Engineer: The target is a KTSC domain-containing protein from Hyphomicrobiales, possibly just one domain of it, and the binder is a nanobody.

Target: MAAKSLVESRRAEGKCEEVLIHVRFSPNGLVNTIDKCPEKLSAQDWFYHLCYAAPRHYQVFAGGRGVFRMQRSYFEAILSQNPS

Starting nanobody: QVQLQESGGGLVQAGGSLRLSCAASGNVVSIIEMGWYRQAPGKERELVASILGITRTNYADSVKGRFTISRDNAKNTVYLQMNSLKPEDTAVYYCAAASLARWLLSPLGDSSFNYWGQGTQVTVSS

Modelled complex:
Amino acid sequence: MAAKSLVESRRAEGKCEEVLIHVRFSPNGLVNTIDKCPEKLSAQDWFYHLCYAAPRHYQVFAGGRGVFRMQRSYFEAILSQNPS
Amino acid sequence: QVQLQESGGGLVQAGGSLRLSCAASGNVVSIIEMGWYRQAPGKERELVASILGITRTNYADSVKGRFTISRDNAKNTVYLQMNSLKPEDTAVYYCAAASLARWLLSPLGDSSFNYWGQGTQVTVSS
């Protein structure tokens, strides 16, 4: 399909991949596990920060699960991985 | 980069109240912690209040019960509500922010703030 060809062109010029951060909640509603949690932050603090930093990137799934889905460049901005 | 703009300073009588505001712009999604420092003439700059994320607050002992820090994420703004002001609260108040990357690299107990506002004067007359 034509959209597939355009994606291949953009890949050659740089990265446009998605980052997925899966979240699972305990029955009490607190975060049980969350992907890519930085070492010095609790899982709950990381979830709260992502809710602040990426509020429109969150999807809820059944079974006490969710995902933050965003472009890699957006996630890198959250992490400040491109220091000035 | 992140820019911080303070407002709300001024002259107030002892026992009065002021509310300081600090609006953040630029790469605000990278900010994990914000806070207020103050510096009186001839003294070292000291932490007044800080907020990590949205709920974890810390206060200097000298302001506990009188000052409240809060954060409005929709406006990328942190506030310092200052009640029961005393002449010894007279100082230049600075807004500060820490990016997540800087915060993660800093040793526990050390300041992680890497962005600073220009300061706003608060003067409490007796």

Where do they meet?

Analyst: On target helices bearing Asp45, Trp46, His49, Tyr52 and Ala77, and on the loops around Lys40 and Ser80. Numbering runs sequentially along each chain, not by an antibody scheme. All structures, and all verdicts on whether binding rises, falls or holds, are computed rather than measured.

Engineer: With that nanobody as the template, what does Ile32Thr do in CDR1?

Analyst: Ile32 rests against target His49. The mutant is predicted to bind far worse, and it cannot be placed reliably on the target. Threonine keeps the branching but is smaller and polar, so it probably covers this surface poorly.

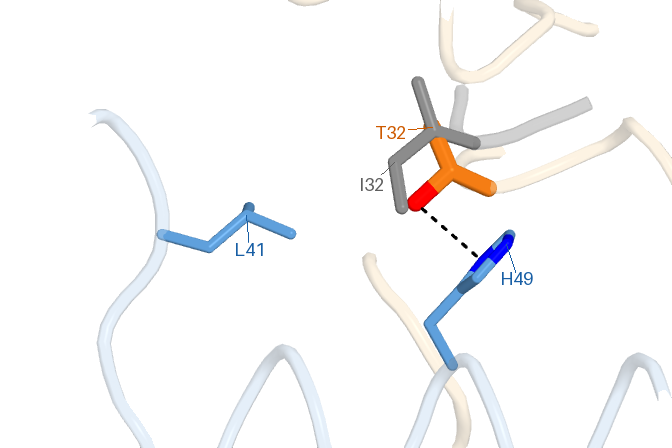
Ile32Thr is shown with the old side chain gray, the new one orange, and target Leu41 and His49 blue. Here and below, any dashes link polar atoms that lie close in one sampled model; a bond that most other predictions lack is treated as absent in the text.

Engineer: What about Val29Leu with Ile31Arg?

Analyst: In CDR1, Val29 nestles against target Ala53, Ala77 and Ile78, and its backbone hydrogen-bonds to His49. Ile31 only grazes target His49 and Tyr52. The pair is computed to be unfavorable. No dependable pose emerges, so neither substitution can be singled out.

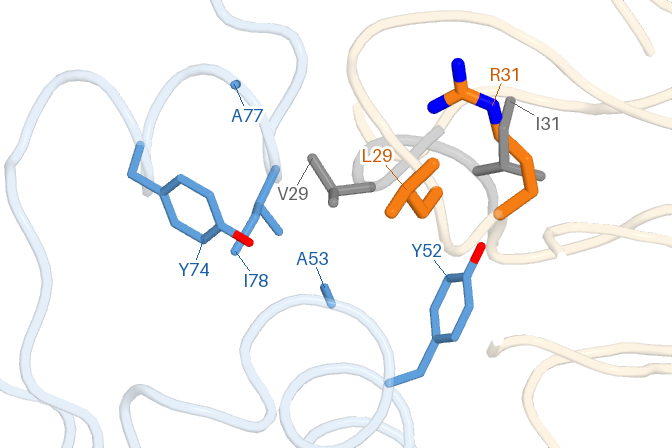
Val29Leu and Ile31Arg are laid onto the template's pose near target Tyr52, Ala53 and Ile78.

Engineer: And Ser99Asn with Trp103Tyr, in CDR3?

Analyst: Ser99 scarcely reaches target Ser80. Trp103 lies against target Lys40 and Leu41, with a backbone hydrogen bond to Lys40. Predicted binding is stronger, and this becomes the template. Asn99 meets Ser80, while Tyr103 keeps the backbone bond and the Leu41 contact. Asparagine's longer reach may help, but either substitution could be responsible.

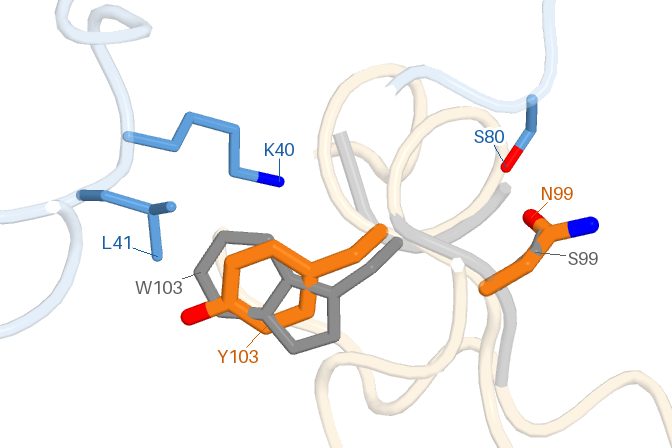
Ser99Asn and Trp103Tyr appear with target Lys40, Leu41 and Ser80.

Engineer: How do Asn27Val and Val28Asn fare together?

Analyst: In CDR1, Asn27 hydrogen-bonds to the backbone of target Ala77, and Val28's backbone bonds to target Tyr52. The pair is predicted to weaken binding greatly, leaving no trustworthy pose. Valine cannot replace asparagine's side-chain hydrogen bond, though the change at 28 might also disturb the loop.

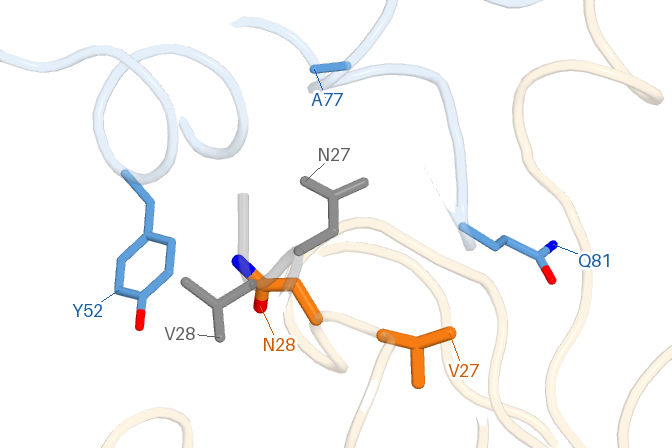
Asn27Val and Val28Asn appear near target Tyr52, Ala77 and Gln81.

Engineer: What does Val29Leu do alone?

Analyst: In this template, Val29 touches target Ala53 and Ile78 and bonds to His49. The mutant is predicted to bind worse. Leucine keeps the bond and the Ala53 contact but trades Ile78 for Tyr74, and binder Arg56 stops packing against target Asp45. The longer side chain may shift how the nanobody sits.

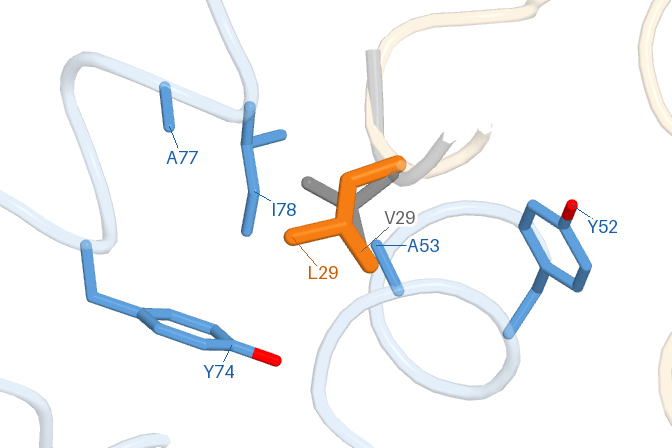
Val29Leu is shown among target Ala53, Tyr74, Ala77 and Ile78.

Engineer: And Val29Ser with Ala101Asp?

Analyst: Val29 has those same contacts, and Ala101 in CDR3 touches target Ser80. The combination is predicted to be deleterious. Ser29 loses target Ile78, while Asp101 adds a backbone-to-backbone bond with target Leu79. Binder Asn27's bond to Ala77 and Arg56's packing against Asp45 disappear. Serine may be too small and polar here, although the aspartate could contribute.

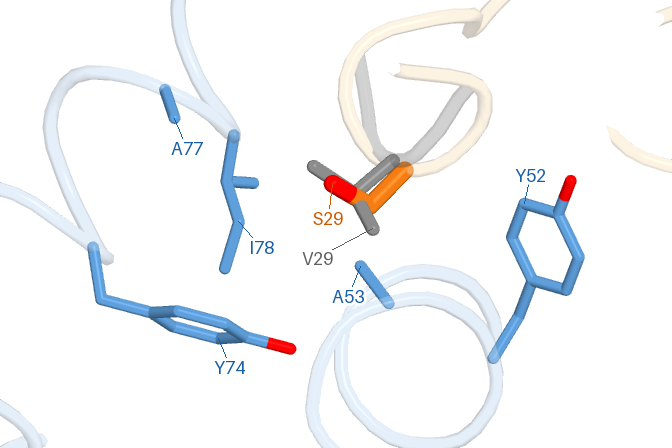
Val29Ser is shown beside target Tyr52, Ala53 and Ile78.

Engineer: What happens with Ile54Met in CDR2?

Analyst: Ile54 has no lasting contact with the target. The substitution is predicted to strengthen binding and joins the template. Met54 lies against target Tyr52, probably because its longer, flexible side chain reaches an aromatic ring that isoleucine misses.

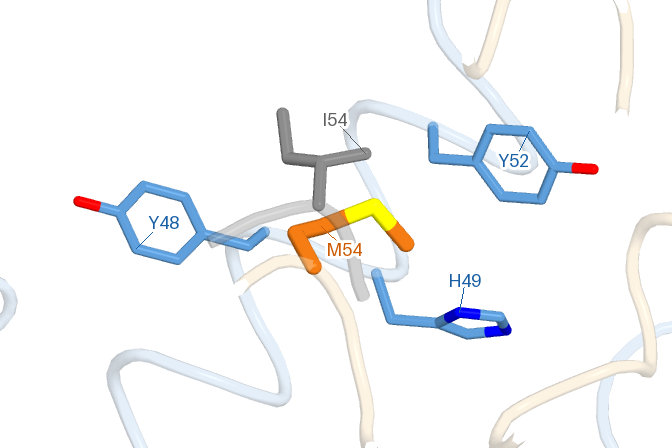
Ile54Met appears with target Tyr48, His49 and Tyr52.

Engineer: And Gly53Ala, next door on the binder?

Analyst: Gly53 also lacks a steady target contact. The change is computed to be favorable and is carried forward. The new methyl group touches target Asp45. It plausibly fills a small gap, and it may stiffen CDR2 too.

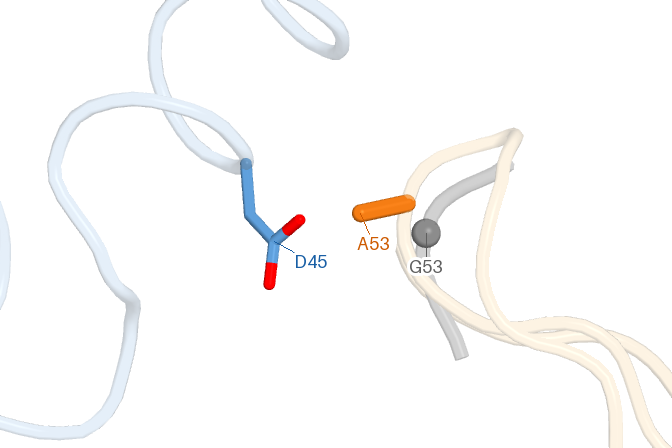
Gly53Ala is shown beside target Asp45.

Engineer: What about Val29Leu with Asn99Ser?

Analyst: Val29 contacts target Ala53, Ala77 and Ile78, and Asn99 contacts target Ser80. Predicted binding is weaker. Leu29 again favors target Tyr74 over Ile78, Ser99 hardly meets Ser80, and binder Asn27 loses its hold on Ala77. Leucine was unfavorable alone, so the cost of reverting position 99 remains unclear.

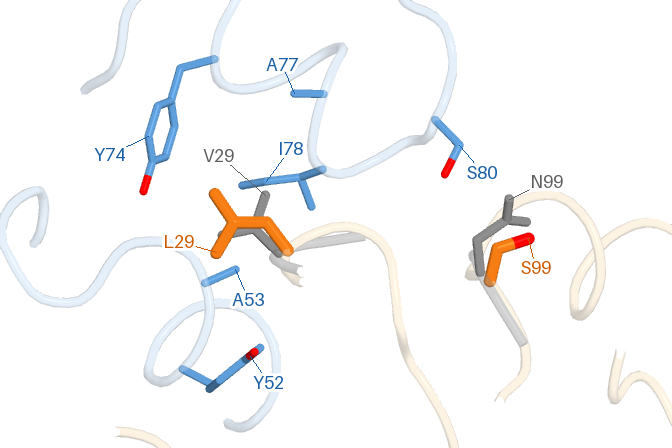
Val29Leu and Asn99Ser appear with target Tyr74, Ala77, Ile78 and Ser80.

Engineer: How does Asn27Tyr with Ile32Asn compare?

Analyst: Asn27 bonds to and rests against target Ala77, while Ile32 now touches target Leu41 and His49. This mutant is predicted to bind far worse, and its placement is uncertain. Losing hydrophobic bulk at 32 would echo the threonine result, but the large tyrosine at 27 may matter too.

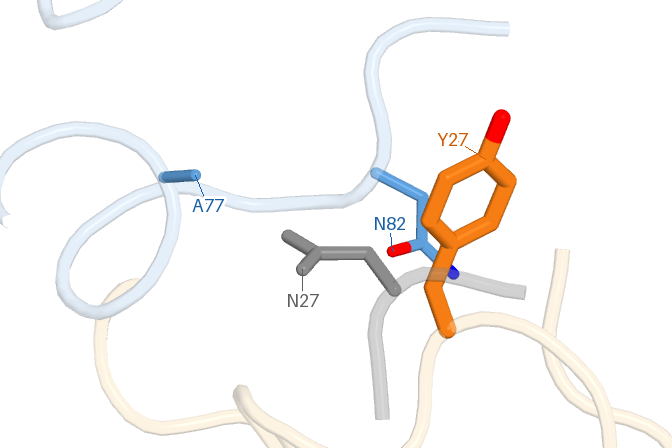
Asn27Tyr is shown near target Ala77 and Asn82.

Engineer: And Tyr103Phe with Ser106Ala?

Analyst: Both CDR3 residues bond to target Lys40 through their backbones, and Tyr103 leans on Lys40 and Leu41. The pair is predicted to be neutral, so the template stays. Those contacts persist, suggesting that neither hydroxyl is needed, although binder Val28 loses its bond to target Tyr52 and binder Leu104 leaves Lys40.

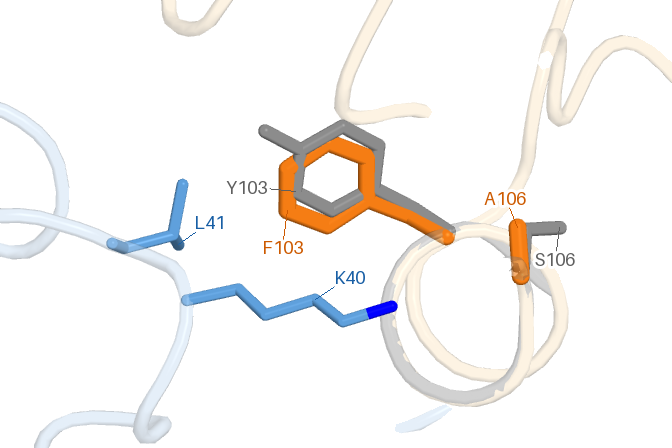
Tyr103Phe and Ser106Ala appear with target Lys40 and Leu41.

Engineer: What do Asn27Asp and Leu100Ile do?

Analyst: Asn27 holds target Ala77. Leu100 in CDR3 touches target Trp46 and Leu79, with a backbone bond to Ser80. Predicted binding is about the same, and neither is kept. Asp27 makes no steady contact, while Ile100 loses the bond but adds target Leu41 and His49. Gains and losses may cancel, or both may matter little.

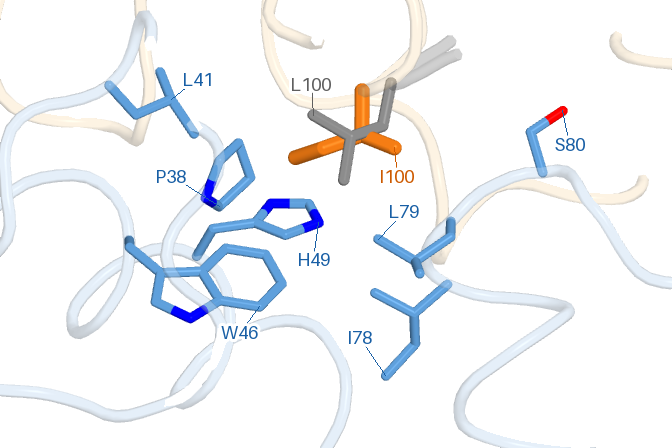
Leu100Ile is shown among target Leu41, Trp46, His49 and Leu79.

Engineer: And Tyr103Phe by itself?

Analyst: Tyr103 sits against target Lys40 and Leu41. The substitution is predicted to be neutral and is not adopted. Phenylalanine preserves both contacts and the backbone bond, though binder Asn27 stops packing against target Ala77. The ring and backbone seem to do the work.

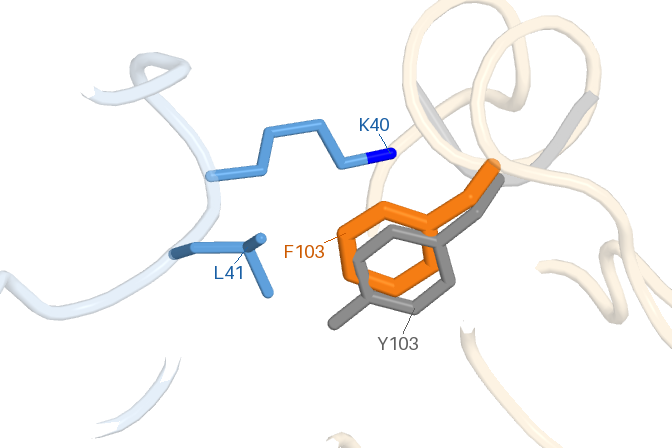
Tyr103Phe is shown beside target Lys40 and Leu41.

Engineer: What about Arg56Lys in CDR2?

Analyst: Arg56 forms a salt bridge with target Asp45. Predicted binding is essentially unchanged, so arginine stays. Lysine keeps the bridge and packs against Asp45, while binder Asn27 again loses its packing. Either positive side chain appears to serve.

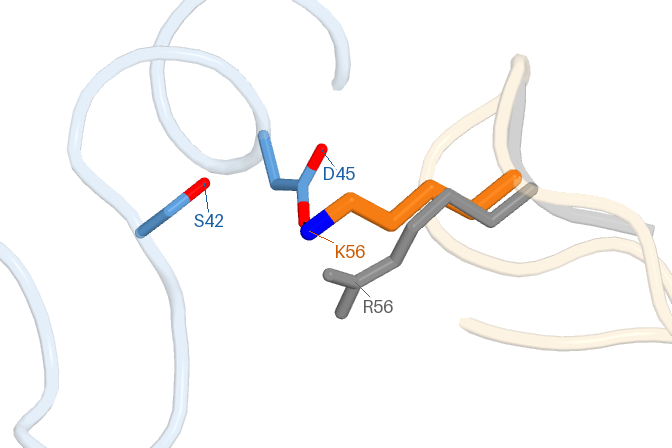
Arg56Lys appears with target Ser42 and Asp45.

Engineer: How do Leu100Ser and Leu105Ser fare?

Analyst: Leu100 contacts target Trp46, Leu79 and Ser80, while Leu105 has no stable partner. The pair is predicted to be beneficial and becomes the template. Ser100 hydrogen-bonds to target Gln81, and Ser105's backbone to target Glu39. Binder Ile32 gains target Trp46, binder Leu52 gains target Leu41, and Tyr103's bond with Lys40 becomes backbone-to-backbone. Binder Ser30 and Leu104 stop packing against target Ser80 and Lys40, respectively. Smaller, polar residues may let CDR3 settle differently, but neither serine can take the credit alone.

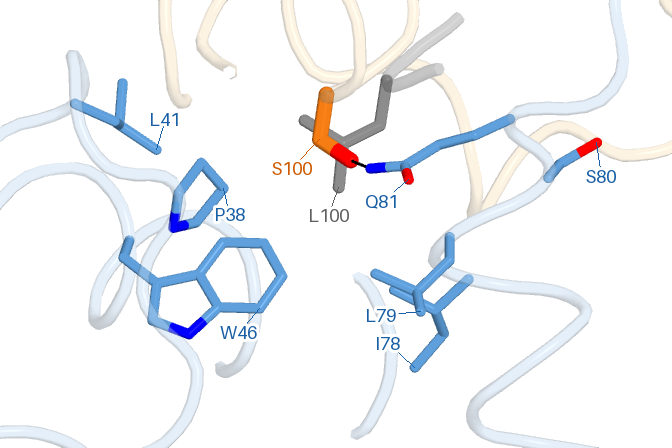
Leu100Ser is shown among target Trp46, Leu79, Ser80 and Gln81.

Engineer: And Ile32Met?

Analyst: Ile32 now touches target Leu41, Trp46 and His49. The substitution is computed to be strongly unfavorable. Methionine reaches the same residues, and only binder Leu52's contact with Leu41 is lost, so the contacts do not explain so large a drop. Isoleucine's compact, branched shape may be what matters.

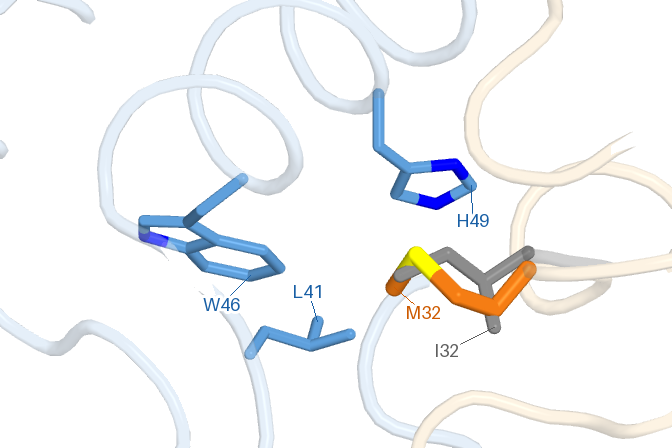
Ile32Met appears with target Leu41, Trp46 and His49.

Engineer: Which design comes out best overall?

Analyst: The one carrying Gly53Ala, Ile54Met, Ser99Asn, Leu100Ser, Trp103Tyr and Leu105Ser. It is predicted to bind far better than the start, with a confidently modelled interface.

Its sequence: QVQLQESGGGLVQAGGSLRLSCAASGNVVSIIEMGWYRQAPGKERELVASILAMTRTNYADSVKGRFTISRDNAKNTVYLQMNSLKPEDTAVYYCAAANSARYLSSPLGDSSFNYWGQGTQVTVSS

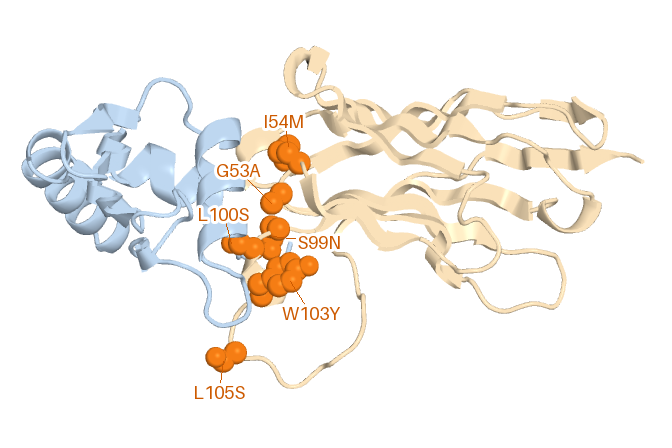
The final complex shows the target in pale blue and the binder in pale orange, with side chains that differ from the start as orange spheres.

Engineer: So what does this target want from a binder?

Analyst: The predictions favor branched hydrophobic side chains in CDR1: Ile32 against target Leu41, Trp46 and His49, and Val29 against target Ala53 and Ile78. In CDR2 they favor alanine at 53 and a positive charge at 56 beside target Asp45. Methionine at 54 suits target Tyr52, which framework residues Arg71, Asn73 and Asn76 also engage.

In CDR3, tyrosine or phenylalanine at 103 suits target Lys40 and Leu41. Polar Asn99, Ser100 and Ser105 bond to the target's loops, though each is supported only as part of a pair.

The predictions argue against threonine or methionine at binder position 32 and leucine at 29. Less certainly, because they come with other substitutions, they also disfavor Asn32, Ser29, and valine or tyrosine at 27.